The target is a DUF4440 domain-containing protein from Pseudomonadota.

Target sequence: MGQSAPGRFRHHRSQQRRGLMTRERREQEIRALIDDWTDAICNGDIKRVLENRTDDIVLYDVPEPLQSTGIKAYEATWSLFFDHNPAGPNRFCFRDIQIVAGEDVAYAFGRLVIGGGDAHCRLTLGLRRVNGEWKVTHEHHSMPIKLG

Starting binder sequence: GLEDLSLEELRRYLSFVIFFELIALPNAKSHAREYAEESGGLTEEEGERILRERVEEVFDRLKKKVRKVIEEKQ

Here is the predicted structure of the unmutated complex.
Amino acid sequence: MGQSAPGRFRHHRSQQRRGLMTRERREQEIRALIDDWTDAICNGDIKRVLENRTDDIVLYDVPEPLQSTGIKAYEATWSLFFDHNPAGPNRFCFRDIQIVAGEDVAYAFGRLVIGGGDAHCRLTLGLRRVNGEWKVTHEHHSMPIKLG
Amino acid sequence: GLEDLSLEELRRYLSFVIFFELIALPNAKSHAREYAEESGGLTEEEGERILRERVEEVFDRLKKKVRKVIEEKQ
Repeated sequence: MGQSAPGRFRHHRSQQRRGLMTRERREQEIRALIDDWTDAICNGDIKRVLENRTDDIVLYDVPEPLQSTGIKAYEATWSLFFDHNPAGPNRFCFRDIQIVAGEDVAYAFGRLVIGGGDAHCRLTLGLRRVNGEWKVTHEHHSMPIKLG
Repeated sequence: GLEDLSLEELRRYLSFVIFFELIALPNAKSHAREYAEESGGLTEEEGERILRERVEEVFDRLKKKVRKVIEEKQ
């Protein structure tokens, strides 16, 4: 609920409150961020891969190590990724994405197709709004293992 | 090349090789029908077997190469 405070009136309308993103707008912004990111990966554009990540991002990936902390470690993971997964159309697809977005914290999750074929991995992203923009501060990539 | 990497970097590289093998093996099944059609005279099962064997050979060779460098640095 609120508004800028010029000193007095209030009503309306316009929805100026809260700078005022609806849930749908917040989800749309996050979908666009994700689409830009997967496009960057398909084009091998590491600089764009990093654009919407925070400097203190924490990555849990399937390969070692247990976690990567900070944007430099995050970037190094993508360099290794591209050594094994050449860029190209549809070489990295994030599918069946569900988004839960609050005003300033969100998460998104779905399944990943790497190198074509079927989805064998899944991904969860944690996001915060930083100076009015959504940024990814956590990625969790995982893959089931066969038990028994 | 690989000889220039530290032990930590080599272990990380090896873990990526293993990860991509885990992706590539089931992808052989996903591509088997198309491969069998393009090759002519193959069943989907034969196509899958051939693709899986190629993936296994490539990744076994790469893993052995990386492991040898790791052993030489220890």

All structures and binding effects here are predictions, not measurements, and may be mistaken.

## Variant 1: F16S+N27H

Q: Does F16S+N27H weaken binding to the target?

A: Yes, predicted binding is weaker, so the starting design stays. In the binder's first helix, Phe16 lies against target Pro63, Thr77, Leu80 and Phe81; the small serine reaches only Leu80. Binder His27 touches target His120 but loses Asn27's hydrogen bonds to that residue and to the Ile114 and Gly116 backbone. Either loss could be responsible.

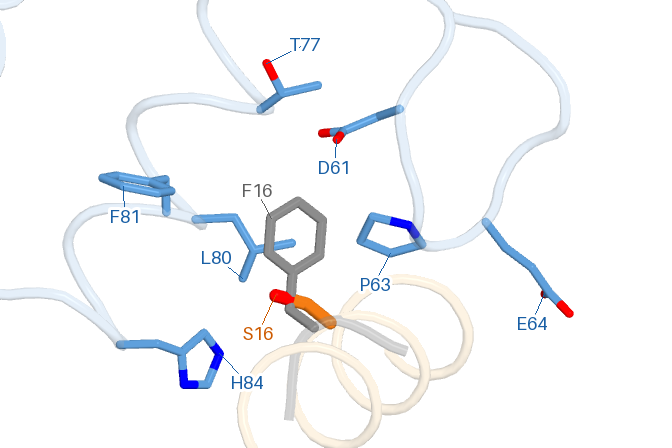
F16S near target Pro63, Leu80 and Phe81, with the old side chain gray, the new one orange and target residues blue. Each close-up shows one of several predicted models, with close polar atoms joined by dashes; some don't hold up in repeat predictions, and the text doesn't count them.

## Variant 2: L22M+P26A

Q: How would binding shift if the binder took on L22M+P26A?

A: It would probably strengthen, and both changes carry forward. Binder positions 22 and 26 still touch target Met143 and His120, respectively. Binder Ile23 gains target Cys121, while Asn27 trades a backbone partner, target Ile114, for Asp118. Removing proline may relax the helix, and flexible methionine may fit better, but their contributions cannot be separated.

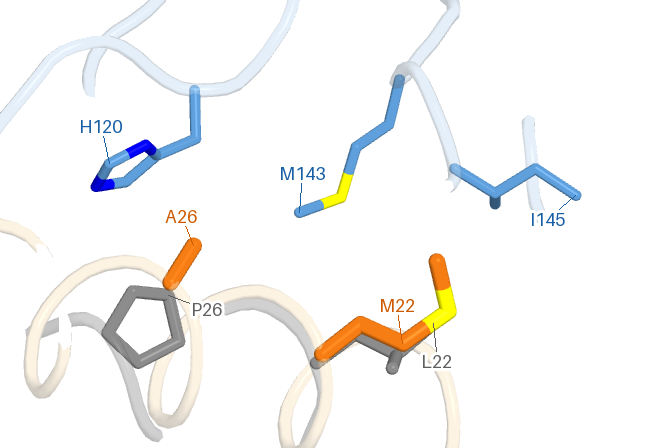
L22M+P26A beside target His120, Met143 and Ile145.

## Variant 3: F16P+N27D

Q: Could F16P+N27D cost the binder some of its grip?

A: Yes, the predicted grip is far looser than in the best design so far, and no reliable bound structure emerges. Proline removes the ring lying against target Pro63, Leu80, Phe81 and His84, and may distort the helix. Binder Asp27 might also repel target Asp118.

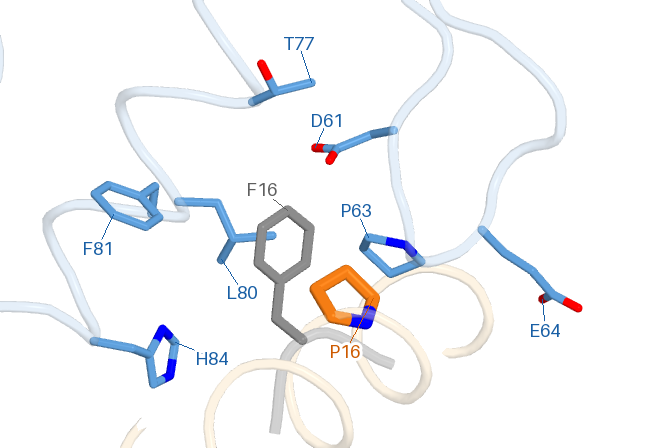
F16P with target Pro63, Leu80, Phe81 and His84.

## Variant 4: V17Q+S30T

Q: Does V17Q+S30T make this a weaker binder?

A: No, predicted binding is about the same, and neither change is kept. Binder Gln17 touches target His84, as valine does. Binder Thr30 meets target Asp118 without serine's hydrogen bond, suggesting that this bond is dispensable here.

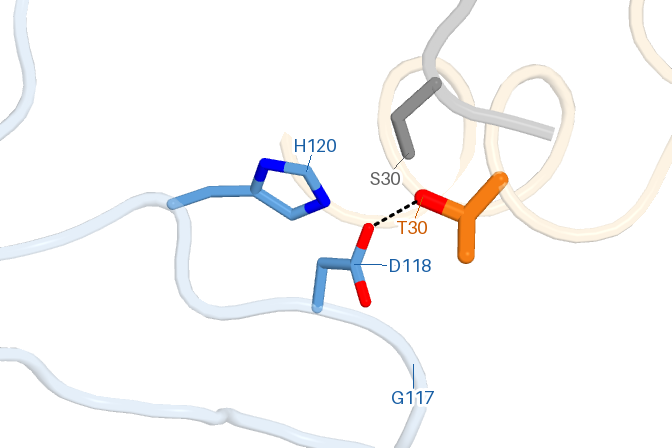
S30T beside target Gly117, Asp118 and His120.

## Variant 5: F16Y+I23R

Q: How would binding respond to F16Y+I23R?

A: It would likely weaken sharply, and the binder cannot be placed with confidence. Binder Ile23 rests on target Ile114, Cys121 and Met143, a nonpolar patch that may not tolerate arginine's charge. The added hydroxyl at binder position 16 could also crowd its site.

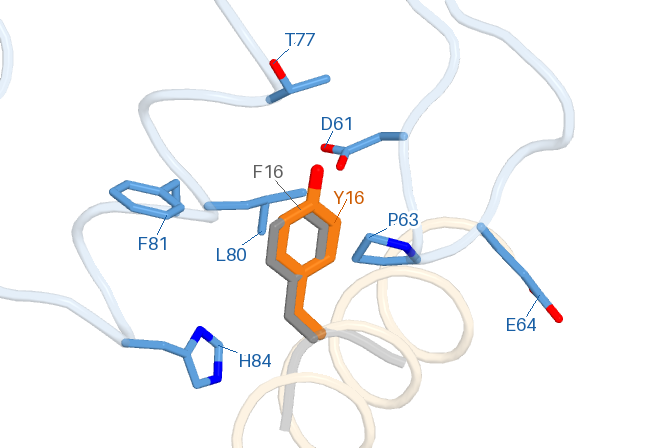
F16Y with target Pro63, Thr77, Leu80 and Phe81.

## Variant 6: F20Y

Q: Could F20Y loosen the binder's hold on the target?

A: Yes, the modelled hold loosens greatly. Binder Phe20 nestles against target Phe81, His84, Asn85 and Ile114. Tyrosine hydrogen-bonds to target Asn85 and Arg91 but loses the other partners. Satisfying the hydroxyl seems to pull the ring away from more valuable packing.

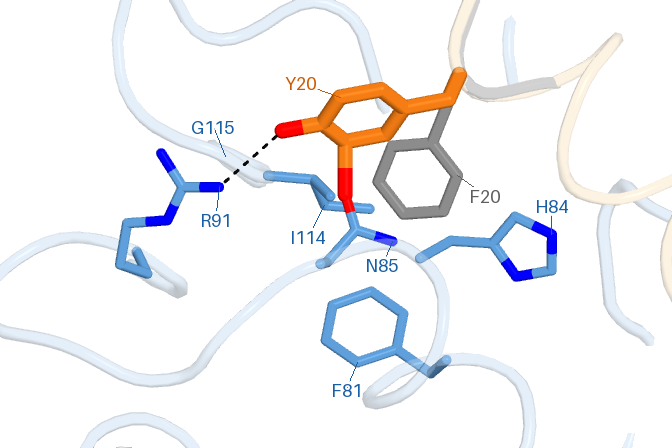
F20Y among target Phe81, His84, Asn85, Arg91 and Ile114.

## Variant 7: Y13L+R67E

Q: Does Y13L+R67E weaken binding?

A: Yes, computed binding is far weaker, with no dependable docked arrangement. Binder Tyr13 leans on target His84, whereas Arg67, in the binder's second helix, has no lasting target contact. Losing the aromatic ring is the likelier cause, though this pair cannot establish it.

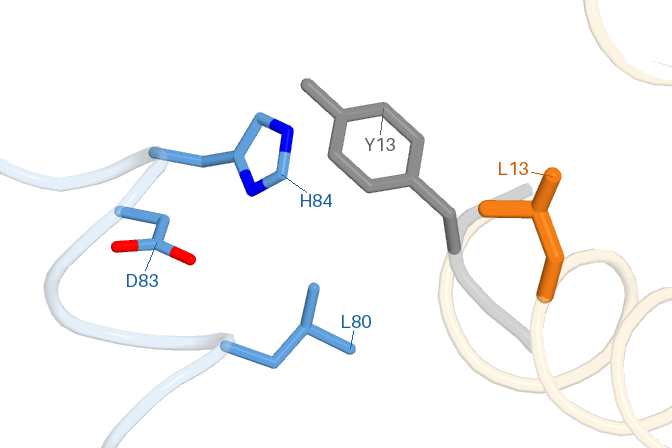
Y13L with target Leu80, Asp83 and His84.

## Variant 8: F19Q

Q: How would binding shift with F19Q?

A: It would likely fall steeply, and the binder's placement becomes uncertain. Binder Phe19 spans target Val62, Pro63, Ile114, Cys121 and Met143. Polar, flexible glutamine is presumably a poor substitute for a broad ring on this hydrophobic surface.

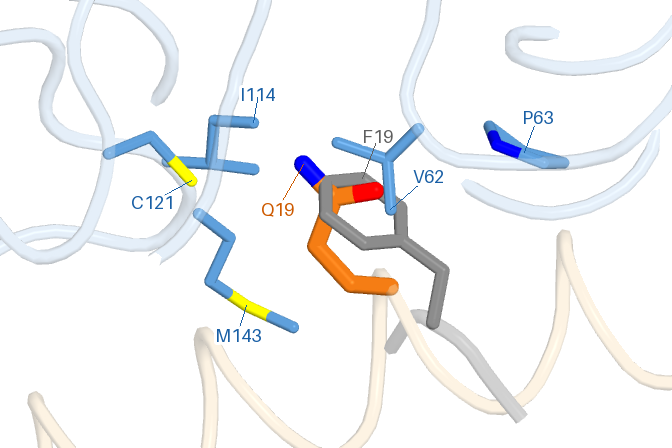
F19Q with target Val62, Pro63, Ile114, Cys121 and Met143.

## Variant 9: F20L

Q: Could F20L cost the binder some grip?

A: Yes, much of the predicted grip goes, leaving no trustworthy model of the complex. Leucine is nonpolar too, so hydrophobicity alone seems insufficient. The site formed by target Phe81, His84, Asn85 and Ile114 appears to prefer phenylalanine's size and flat shape.

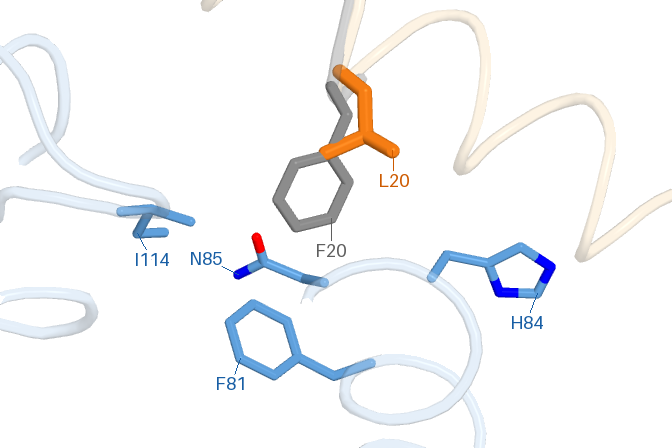
F20L with target Phe81, His84, Asn85 and Ile114.

## Variant 10: F19Y

Q: Does F19Y make this a weaker binder?

A: No, it is predicted to be a stronger one and becomes the best design so far. Binder Tyr19 keeps target Val62, Pro63, Cys121 and Met143 but gives up Ile114. Binder Arg12 gains a hydrogen bond to the target's Glu64 backbone, and binder Ser30 gains one to target His120. The new hydroxyl shows no hydrogen bond to the target, so the benefit may be indirect.

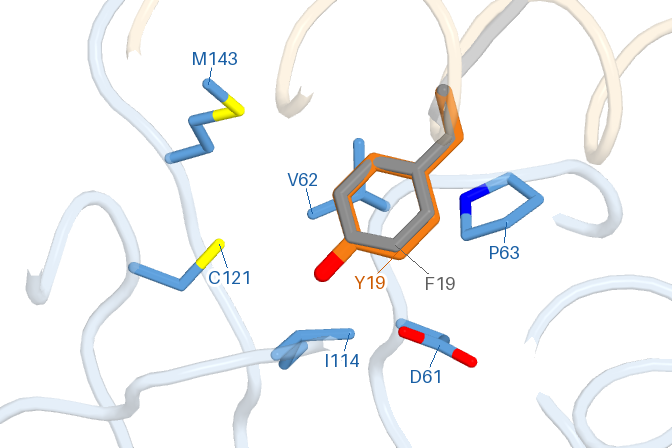
F19Y among target Val62, Pro63, Cys121 and Met143.

## Variant 11: N27A

Q: What would happen to binding with N27A?

A: It would probably weaken greatly, so asparagine stays. Binder Asn27 hydrogen-bonds to target His120 and the backbone of Gly116 and Asp118; alanine only grazes His120. The amide likely anchors this target loop in a way a methyl group cannot.

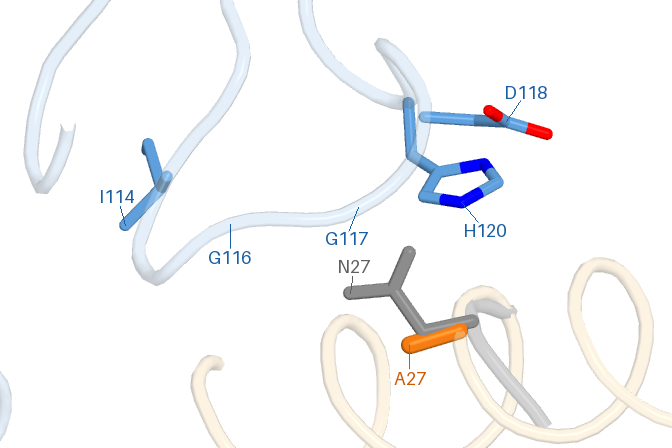
N27A beside target Gly116, Asp118 and His120.

## Variant 12: S15V+Y19V

Q: Could S15V+Y19V loosen the binder's grip?

A: Yes, the expected grip is far looser, with no convincing bound position. Valine lacks the hydroxyl of binder Ser15, a residue that hydrogen-bonds to the target's Glu64 backbone. At binder position 19, it is probably too short to span target Val62, Pro63, Cys121 and Met143. Either change may be to blame.

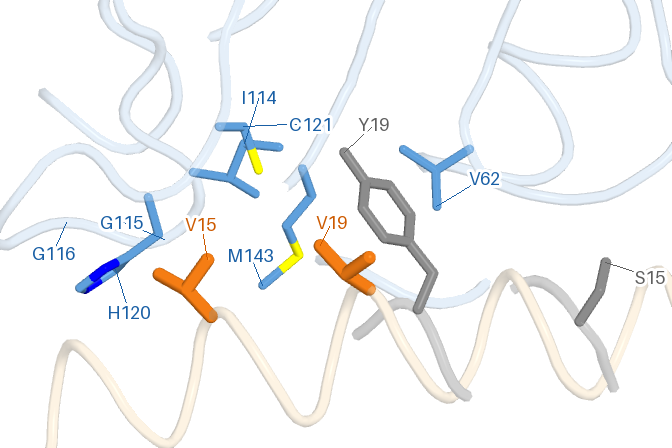
S15V+Y19V with target Val62, Ile114, Cys121 and Met143.

## Variant 13: V17T

Q: Does V17T weaken binding to the target?

A: No, predicted binding strengthens, and the change carries forward. Binder Val17 only brushes target His84, while threonine hydrogen-bonds to it through both side chain and backbone. Binder Tyr13 also gains target Leu80 and Asp83. These gains apparently outweigh the hydrogen bonds that binder Arg12 and Ser15 lose with the target's Glu64 backbone.

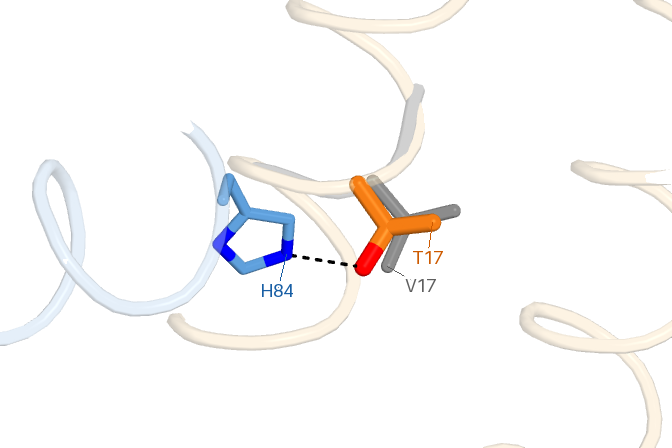
V17T beside target His84.

## Variant 14: F16L+I23Y

Q: How would binding shift if the binder took on F16L+I23Y?

A: It would likely weaken, so neither change is kept. Binder Leu16 loses the ring's contacts with target Thr77 and Phe81. Binder Tyr23 hydrogen-bonds to the target backbone at Leu112, Ile114, Asp118 and His120 but loses isoleucine's contact with Met143. The new bonds seem not to repay the lost packing.

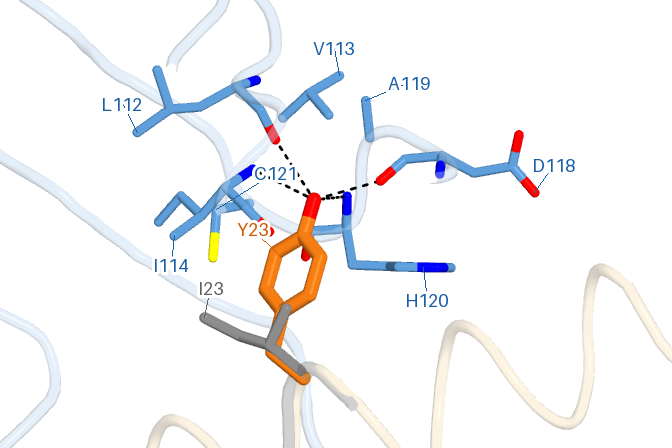
I23Y among target Leu112, Ile114, Asp118 and His120.

## Variant 15: R67E

Q: Could R67E alone cost the binder some grip?

A: No, the predicted grip stays about as before, and the change is not adopted. Neither side chain at binder position 67 steadily touches the target. This points to Y13L as the harmful change in variant 7, although the surrounding design now differs.

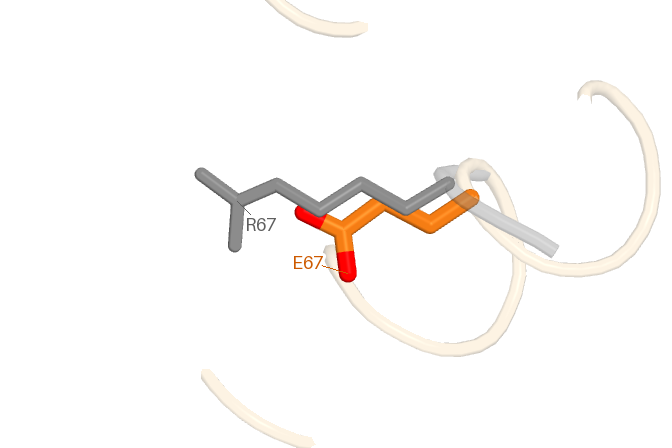
R67E on the binder, with no target residue near enough to draw.

## Variant 16: Y13M+S15T

Q: Does Y13M+S15T make this a weaker binder?

A: Yes, a far weaker one by prediction, with no reliable fit to the target. Methionine removes the ring that lies against target Leu80, Asp83 and His84. Threonine's extra methyl may crowd target Pro63 and Glu64, where binder Ser15 fits. The two effects cannot be separated.

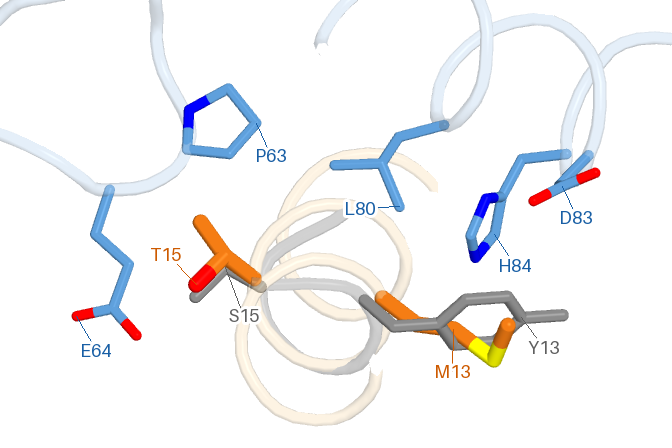
Y13M+S15T laid onto the earlier design's pose, with target Pro63, Glu64, Leu80, Asp83 and His84.

## What this target wants

The best design overall is variant 13, carrying V17T+F19Y+L22M+P26A. It has a confidently modelled interface and is predicted to bind far better than the start.

Final sequence: GLEDLSLEELRRYLSFTIYFEMIALANAKSHAREYAEESGGLTEEEGERILRERVEEVFDRLKKKVRKVIEEKQ

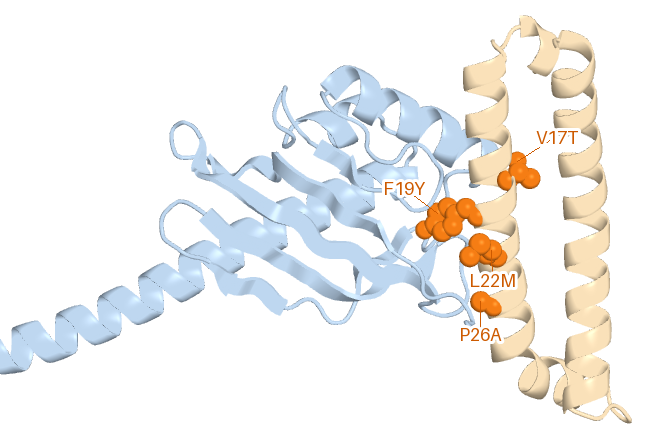
The final complex, with the target pale blue, the binder pale orange and side chains that differ from the start as orange spheres.

The predictions favor an aromatic core on the binder's first helix. Position 19 prefers a ring against target Val62, Pro63, Cys121 and Met143, with tyrosine ahead of phenylalanine. Position 20 prefers phenylalanine against target Phe81 and Ile114. Binder Tyr13, Phe16, small Ser15 and nonpolar Ile23 also look worth keeping, as do Met22 and Ala26, though that evidence comes from paired changes.

Around this core, the predictions favor hydrogen bonds from binder Thr17 to target His84, and from binder Asn27 to target His120 and the neighboring loop. They disfavor glutamine at binder position 19, leucine or tyrosine at 20, alanine at 27 and, more broadly, hydrogen bonds gained at the cost of core packing.